# Minibinder variants against struthiocalcin-2

Struthiocalcin-2 is an eggshell protein of the ostrich, a palaeognath bird. The site considered here was made of loops and adjoining strands, with acidic, basic and hydrophobic side chains.

Target sequence: RERAGCAKGWIPFDGRCYGFFPQELSWRRAEGFCQRLGARTHLASIHSEEEHQAIVSMLASSQPYSDSEEEAGEEVWIGLHRPLGRRNWEWSDGTKLDYGSWYRDVFLRRRACVALEDTTDFATWDVELCSDRKPFICEYRT

The starting design was a helical minibinder of 66 residues: GKALRVFIKRVKKKIKKYKRLVKEITNNFKNGEISLTEFIIELAEAPIYLGKDVKAEIKEFKKALQ

This is the structural model for those sequences.
């Protein structure tokens, strides 16, 4: 159903729909989860500051706490990864790498996966172990 | 205060990540997925990644104190 542009429970932005999934999965399993939701559904790609802020706003409304000392916040998977032996980052949906909000200099020669950092309220990206289990964001284009 | 608490939380996360990385490298070698040479190289690189992570966290902590 796409009368408002997005499936029920998904957040619209600029012809795209985003869904937050609190289930903690490895990057690969999270990408697989997104793909099983629909043929054009992948872990989210981010292509502008405006898109990034829309995702941040969605995550802010989806997270019940921000400063809890009892529970550490969790990074949130996005679709950016670097396959083993590759120099370049790639979006899982195959879209152009044309925007970034990295915390800094990252040197990683292994396969690497990227998450939004909870400590910066998801304003920055960080390299994480692809095998780590994290909540994630799926995206499809309308 | 809050900045120090956030910094400590983030450093603890990076240390946990490092421990998981070392375990993964070790398991990959034990399972025959990487060679002895690859094992030695990855194990030598792991603390370098941790060092870069901690340096980045210190920089963010300093910004938060401004």
């Amino acid at each position: 159903r796409e009368r408002a542009g997005c499936a029920k429970g998904w957040i619209p932005f600029d012809g795209r729909c985003y869904g937050f999934f609190p289930q903690e999965l490895s990057w690969r399993r999270a990408e697989g989860f997104c793909q099983r939701l629909g043929a054009r559904t992948h872990l989210a790609s981010i292509h502008s500051e405006e898109e990034h802020q829309a995702i941040v706003s969605m995550l802010a409304s989806s997270q019940p706490y921000s400063d809890s000392e009892e529970e550490a916040g969790e990074e949130v998977w996005i679709g950016l990864h670097r396959p083993l032996g590759r120099r370049n980052w790639e979006w899982s949906d195959g879209t152009k790498l044309d925007y970034g909000s990295w915390y800094r200099d990252v040197f990683l020669r292994r396969r690497a996966c990227v998450a939004l950092e909870d400590t910066t309220d998801f304003a920055t990206w960080d390299v994480e172990l692809c095998s780590d289990r994290k909540p994630f964001i799926c995206e499809y284009r309308t | 205060g809050k900045a120090l608490r956030v910094f400590i939380k983030r450093v603890k996360k990076k240390i946990k990540k490092y421990k998981r990385l070392v375990k993964e490298i070790t398991n990959n070698f034990k399972n025959g997925e990487i060679s002895l040479t690859e094992f030695i190289i990855e194990l030598a690189e792991a603390p370098i990644y941790l060092g870069k992570d901690v340096k980045a966290e210190i920089k963010e902590f300093k910004k938060a104190l401004q």

All structures and changes in binding were predicted by computation, and none was confirmed by measurement. Each variant was made from the running best and compared with it, and every substitution was in the binder.

1. Tyr49Met replaced an aromatic side chain in helix 2 with a flexible hydrophobic one. The starting design could not be placed reliably on the target, so the contacts of its residues were unknown. Judged against the running best, Tyr49Met conferred essentially no change in predicted binding. Its placement was also uncertain, and it was not kept.

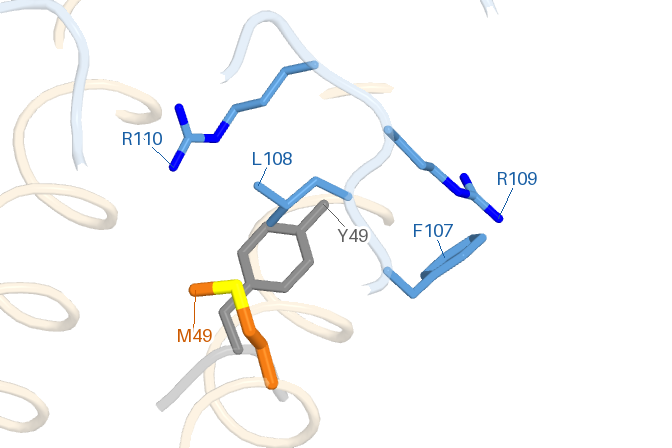
Tyr49Met is shown with target Phe107, Leu108, Arg109 and Arg110, with the old side chain gray, the new one orange and target residues blue. The close-ups each come from a single predicted structure, whose polar contacts are dashed; the text counts only contacts that most of the models share.

2. Lys17Trp put a bulky ring in helix 1 and was combined with Tyr49Met. Neither old residue had known partners. The variant's predicted affinity was lower than that of the running best. No dependable structure emerged, but since Tyr49Met alone had been neutral, Lys17Trp was the likely cause.

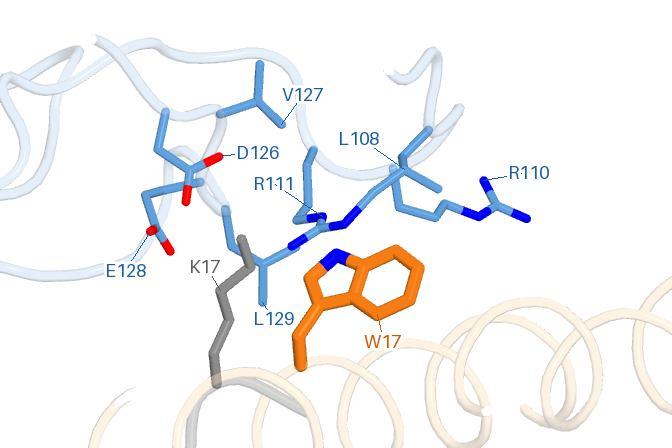
Lys17Trp is shown with target Leu108, Arg110, Arg111 and Asp126 through Leu129.

3. Glu24Lys reversed a charge in helix 1, and Tyr49Glu added an acid to helix 2, both at positions with unknown contacts. The prediction was that this variant may well bind less tightly than the running best. Its position remained unresolved, and the two effects could not be separated.

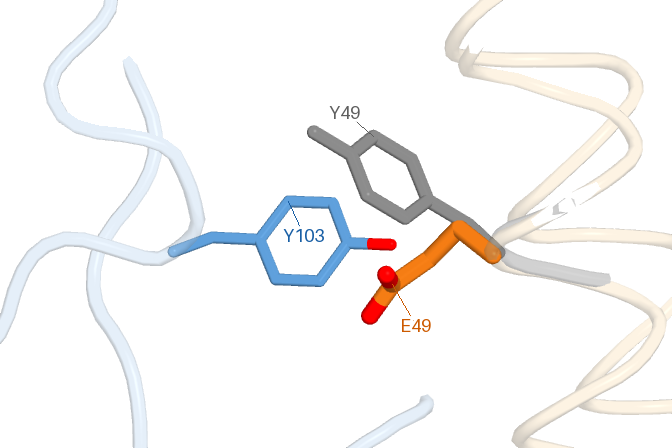
Tyr49Glu is shown with target Tyr103, with the old binder overlaid on the new pose.

4. Val6Tyr and Lys13Asn enlarged one side chain and neutralized another in helix 1, again without known partners. Relative to the running best, computed binding deteriorated. There was no trustworthy interface to explain why.

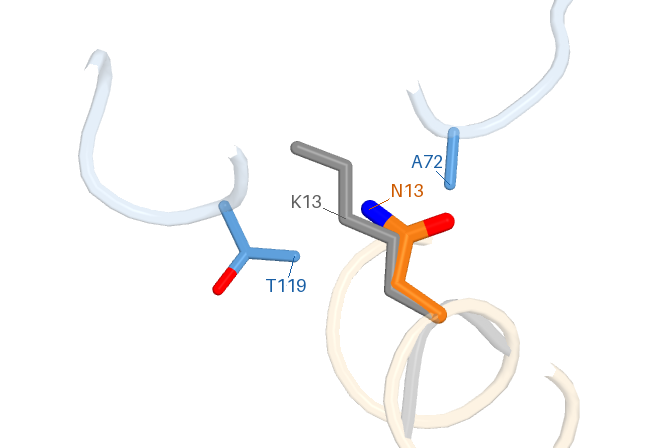
Lys13Asn is shown with target Ala72 and Thr119, with the old binder overlaid on the new pose.

5. Arg5Gln in helix 1 and Glu60Asn in helix 2 exchanged charged residues, whose contacts were undefined, for neutral amides. They yielded a binder predicted to grip the target about as firmly as the running best. It still had no settled orientation and was set aside.

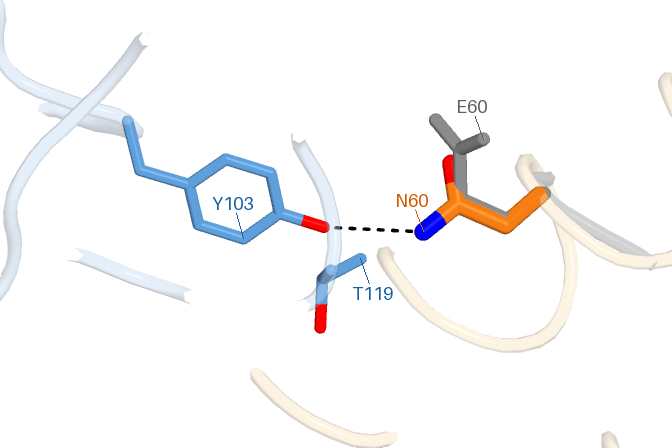
Glu60Asn is shown with target Tyr103 and Thr119, with the old binder overlaid on the new pose.

6. Arg5Gln removed the same arginine without any other substitution. Introduced into this binder, it was a neutral change for predicted binding. Placement stayed uncertain, and the arginine seemed to matter little in this background. The starting design remained the running best.

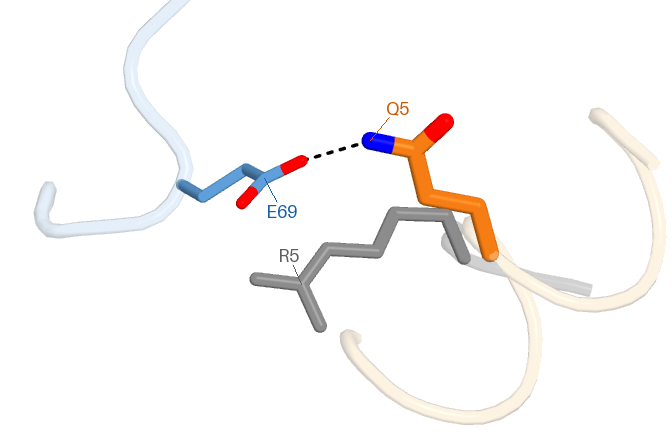
Arg5Gln is shown with target Glu69.

7. Asp53Glu lengthened an acidic side chain in helix 2 by one methylene group. The aspartate had no assignable contacts. Judged against the running best, the substitution conferred greatly improved predicted binding and was carried forward. The binder could now be placed, although Glu53 lay near the like charge of target Asp126, which did not explain the gain. Glutamate's longer reach and stronger preference for helices may have helped.

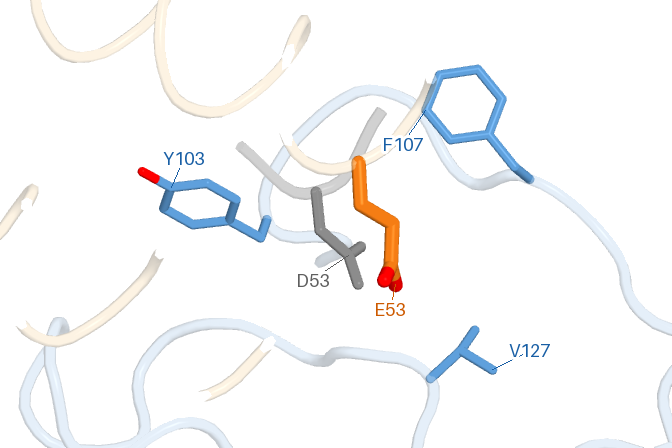
Asp53Glu is shown with target Tyr103, Phe107 and Val127.

8. Glu57Asp and Glu60His were made together in helix 2. Glu57 had only grazed target Tyr103, while Glu60 had rested against target Tyr103 and Arg104, forming a salt bridge with the latter. Predicted affinity was higher, and the variant became the running best. In a shifted pose, Asp57 hydrogen-bonded to target Tyr103, and His60 lay against that tyrosine and bonded to its backbone. Binder Arg10 also gained a hydrogen bond to it, and salt bridges elsewhere were rearranged. Closer engagement of the tyrosine plausibly helped, though neither substitution could be credited alone.

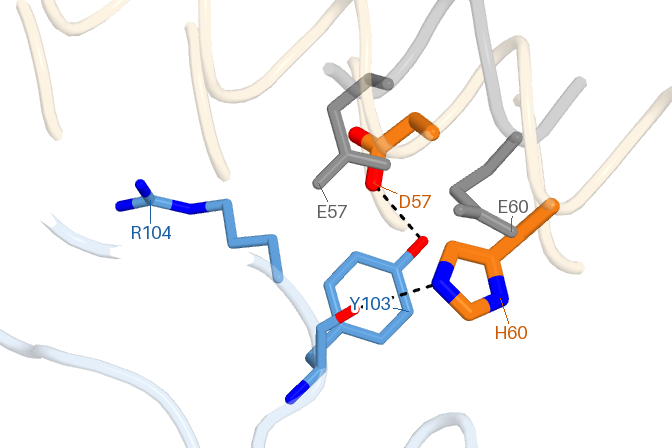
Glu60His and Glu57Asp are shown with target Tyr103 and Arg104.

9. Glu53Trp replaced the helix 2 glutamate, which by now formed a salt bridge with target Arg104. Taken alone, it gave a variant expected to bind far less tightly than the running best. The tryptophan leaned on that arginine, but the binder moved, and its Arg10 lost a hydrogen bond to target Tyr103 and a salt bridge to target Glu117. The large, rigid ring probably could not fit without displacing the binder.

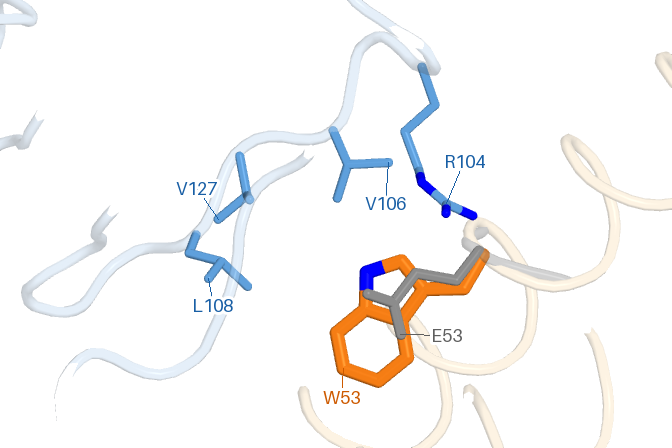
Glu53Trp is shown with target Arg104, Val106, Leu108 and Val127.

10. Arg10Glu in helix 1 was paired with Glu45Asp in helix 2. Arg10 had hydrogen-bonded to target Tyr103 and Thr119 and formed a salt bridge with target Glu117, while Glu45 had paired with target Arg109. Relative to the running best, computed binding deteriorated sharply. Glu10 kept the bond to target Thr119 but sat near target Glu117 and Asp118, and the shorter Asp45 scarcely reached its arginine. Repulsion between acids and the lost salt bridges probably contributed.

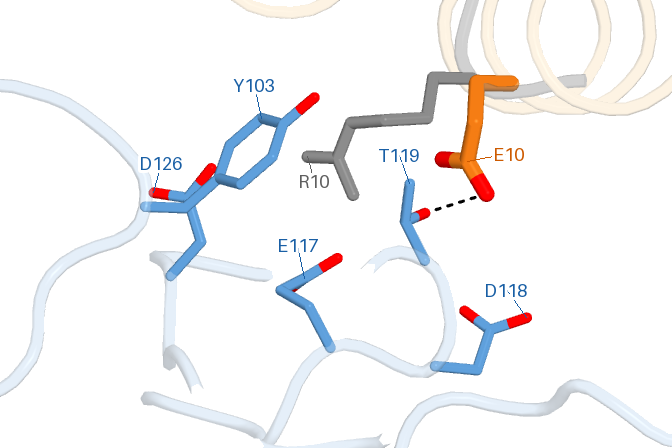
Arg10Glu is shown with target Tyr103, Glu117, Asp118, Thr119 and Asp126.

11. Glu53Met and His60Asn changed the helix 2 residues that had paired with target Arg104 and rested on target Tyr103, respectively. They yielded a binder predicted to grip far less firmly than the running best. It could no longer be positioned reliably. Disturbing both holds on this loop at once may have been too much, but the share of each substitution was unknown.

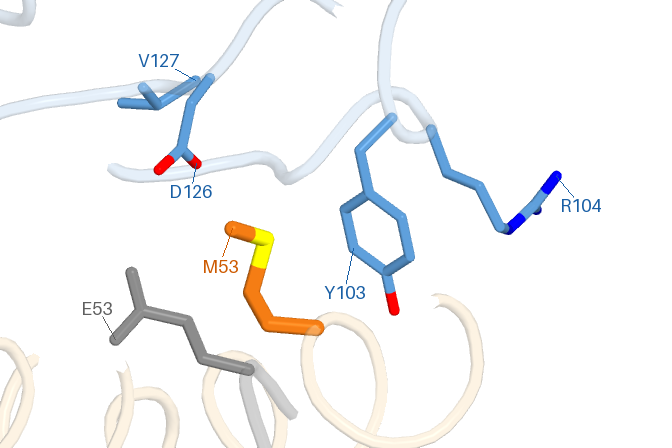
Glu53Met is shown with target Tyr103, Arg104, Asp126 and Val127.

12. Arg10Phe and Leu21Trp placed aromatic rings in helix 1. Arg10 had engaged target Tyr103, Glu117 and Thr119, and Leu21 had lain against target Arg110 and Leu129. Introduced into this binder, the pair was a large setback for predicted binding. The binder shifted, and Trp21 kept the leucine's neighbors and added target Leu108, but Phe10 found no lasting partner. Binder Lys9 and Lys17 also lost polar contacts. The extra packing apparently could not replace the polar network of helix 1.

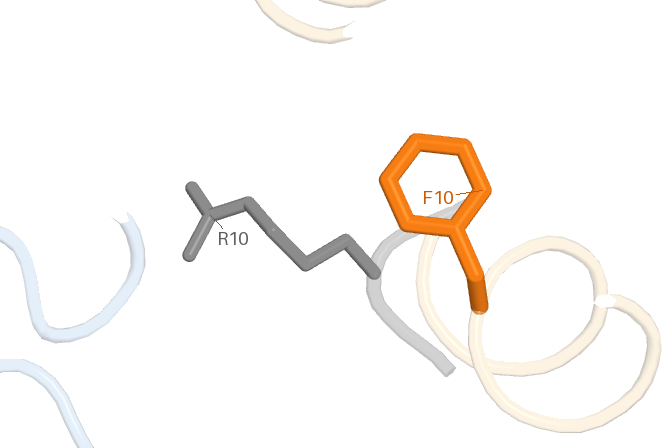
Arg10Phe is shown with the old binder overlaid on the new pose and no target residue near enough to draw.

13. Asn28Asp added a negative charge at a helix 1 position that had made no consistent contact with the target. Judged against the running best, it conferred greatly diminished predicted binding. Yet Asp28 formed salt bridges with target Arg110 and Arg111. Other contacts came and went, with binder Lys9 no longer resting on target Thr119, nor binder Tyr49 on target Arg110. These changes did not account for so large a loss.

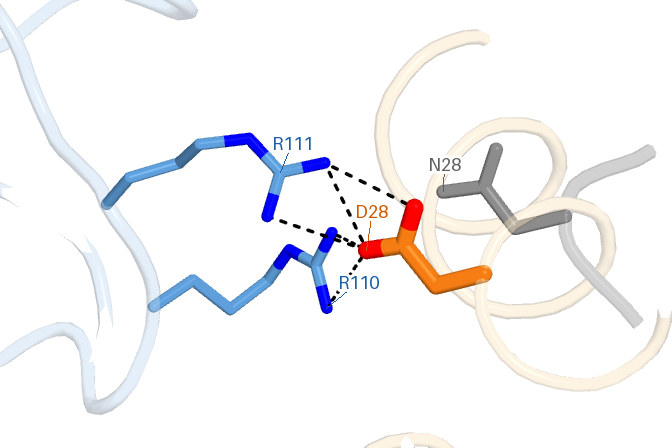
Asn28Asp is shown with target Arg110 and Arg111.

14. Lys14Asp in helix 1 was combined with Tyr49Thr in helix 2. Lys14 had lacked a stable partner, whereas Tyr49 had lain against target Leu108 and Arg110 and hydrogen-bonded to the backbone of target Arg109. Predicted affinity was higher than that of the running best, and both substitutions were carried forward. Asp14 formed a salt bridge with target Arg104, and the smaller Thr49 nestled against target Phe107 and Leu108. Binder Arg10 lost its hydrogen bonds to target Tyr103 and Thr119 but paired with target Asp126. The new charge pairing, the altered packing or both could have produced the gain.

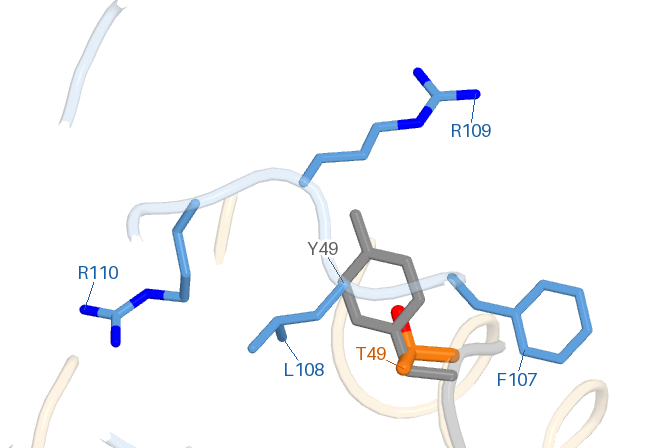
Tyr49Thr is shown with target Phe107, Leu108, Arg109 and Arg110.

15. Glu42Arg and Glu45Leu removed acids from helix 2. Glu42 had formed a salt bridge with target Arg110, while Glu45 now only brushed target Arg109. The prediction was that this variant may well bind far less tightly than the running best. Neither new residue held on to the target, the binder shifted, and its Lys9 lost a salt bridge to target Asp118. A base and a hydrophobic residue were probably a poor match for this arginine-rich loop.

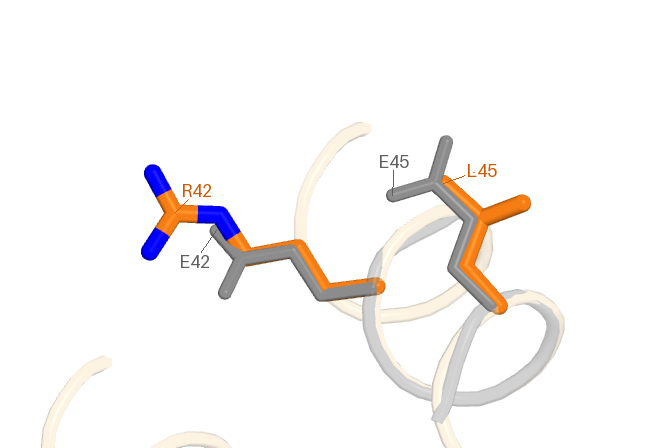
Glu42Arg and Glu45Leu are shown with the old binder overlaid on the new pose and no target residue near enough to draw.

16. Lys9Ala and Lys17Asn removed positive charges from helix 1. Lys9 had formed salt bridges with target Glu74 and Asp118. Lys17, although near the like charge of target Arg104, had bonded to the backbone of target Val127 and rested on target Leu129. Relative to the running best, modelled binding deteriorated greatly. No reliable placement remained, suggesting that one or both lysines helped anchor the helix.

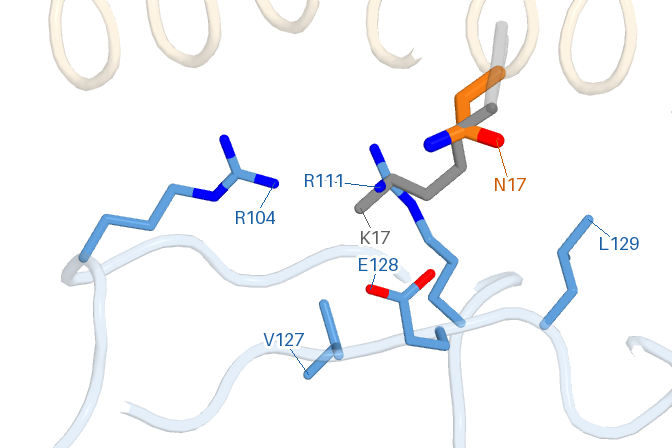
Lys17Asn is shown with target Arg104, Arg111, Val127, Glu128 and Leu129.

17. Thr49Ile and Glu53Met made helix 2 more hydrophobic. Thr49 had touched target Phe107 and Leu108, and Glu53 had lain against target Phe107 and Arg104, forming a salt bridge with the arginine. The pair yielded a binder predicted to grip about as firmly as the running best and was not kept. Ile49 contacted target Leu108, while Met53 retained a backbone hydrogen bond to target Arg104 and lay against it and target Val106. A long, flexible side chain at position 53 may thus have mattered more than its charge, at least with binder Asp14 and Ile49 present.

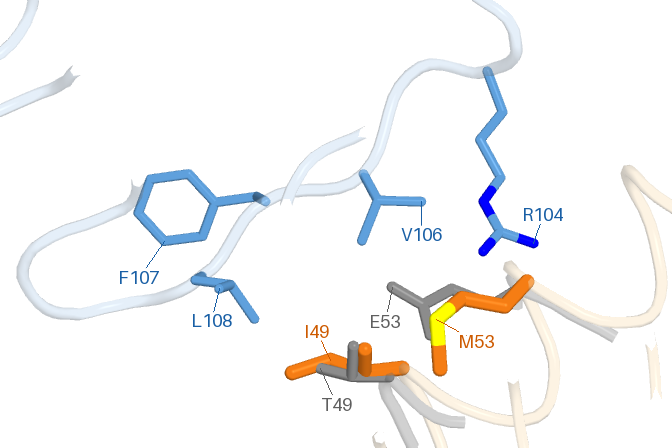
Glu53Met and Thr49Ile are shown with target Arg104, Val106, Phe107 and Leu108.

The best design overall was variant 14, which carried Lys14Asp, Tyr49Thr, Asp53Glu, Glu57Asp and Glu60His. Its predicted binding was far better than that of the starting design, and its interface was modelled with confidence.

Final sequence: GKALRVFIKRVKKDIKKYKRLVKEITNNFKNGEISLTEFIIELAEAPITLGKEVKADIKHFKKALQ

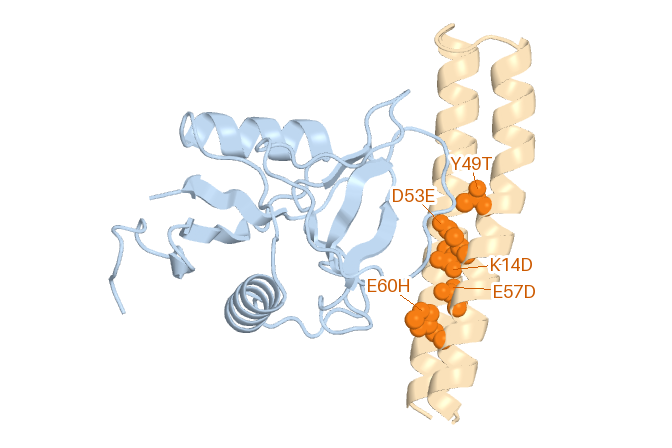
The final complex is shown with the target pale blue, the binder pale orange and the side chains that differ from the start as orange spheres.

On helix 1, the predictions favored long, basic side chains facing the target's acids. Binder Lys9, Arg10 and Lys13 met the patch formed by target Glu74, Glu75, Glu117, Asp118 and Asp126, while binder Lys17 reached the backbone of target Val127 and binder Arg20 paired with target Asp132. Acids were favored opposite the target's arginines, with binder Asp14, Glu53 and Asp57 around target Arg104, and binder Glu24 and Glu42 at target Arg110.

Position 53 gave the clearest single gain and appeared to need length and flexibility. Glutamate was strongly favored over aspartate and tryptophan, while methionine was tolerated in one of two combinations. The preferred design also held target Tyr103 through hydrogen bonds from binder Asp57 and His60. Moderately sized side chains supplied packing, with binder Leu21 against target Leu129, and threonine or isoleucine at binder position 49 against target Leu108.

The predictions disfavored a bulky ring at position 53, an aspartate at position 28, and combinations that removed the interfacial bases of helix 1 or the acids at positions 42 and 45. As position 28 showed, new salt bridges alone were no guarantee of better predicted binding.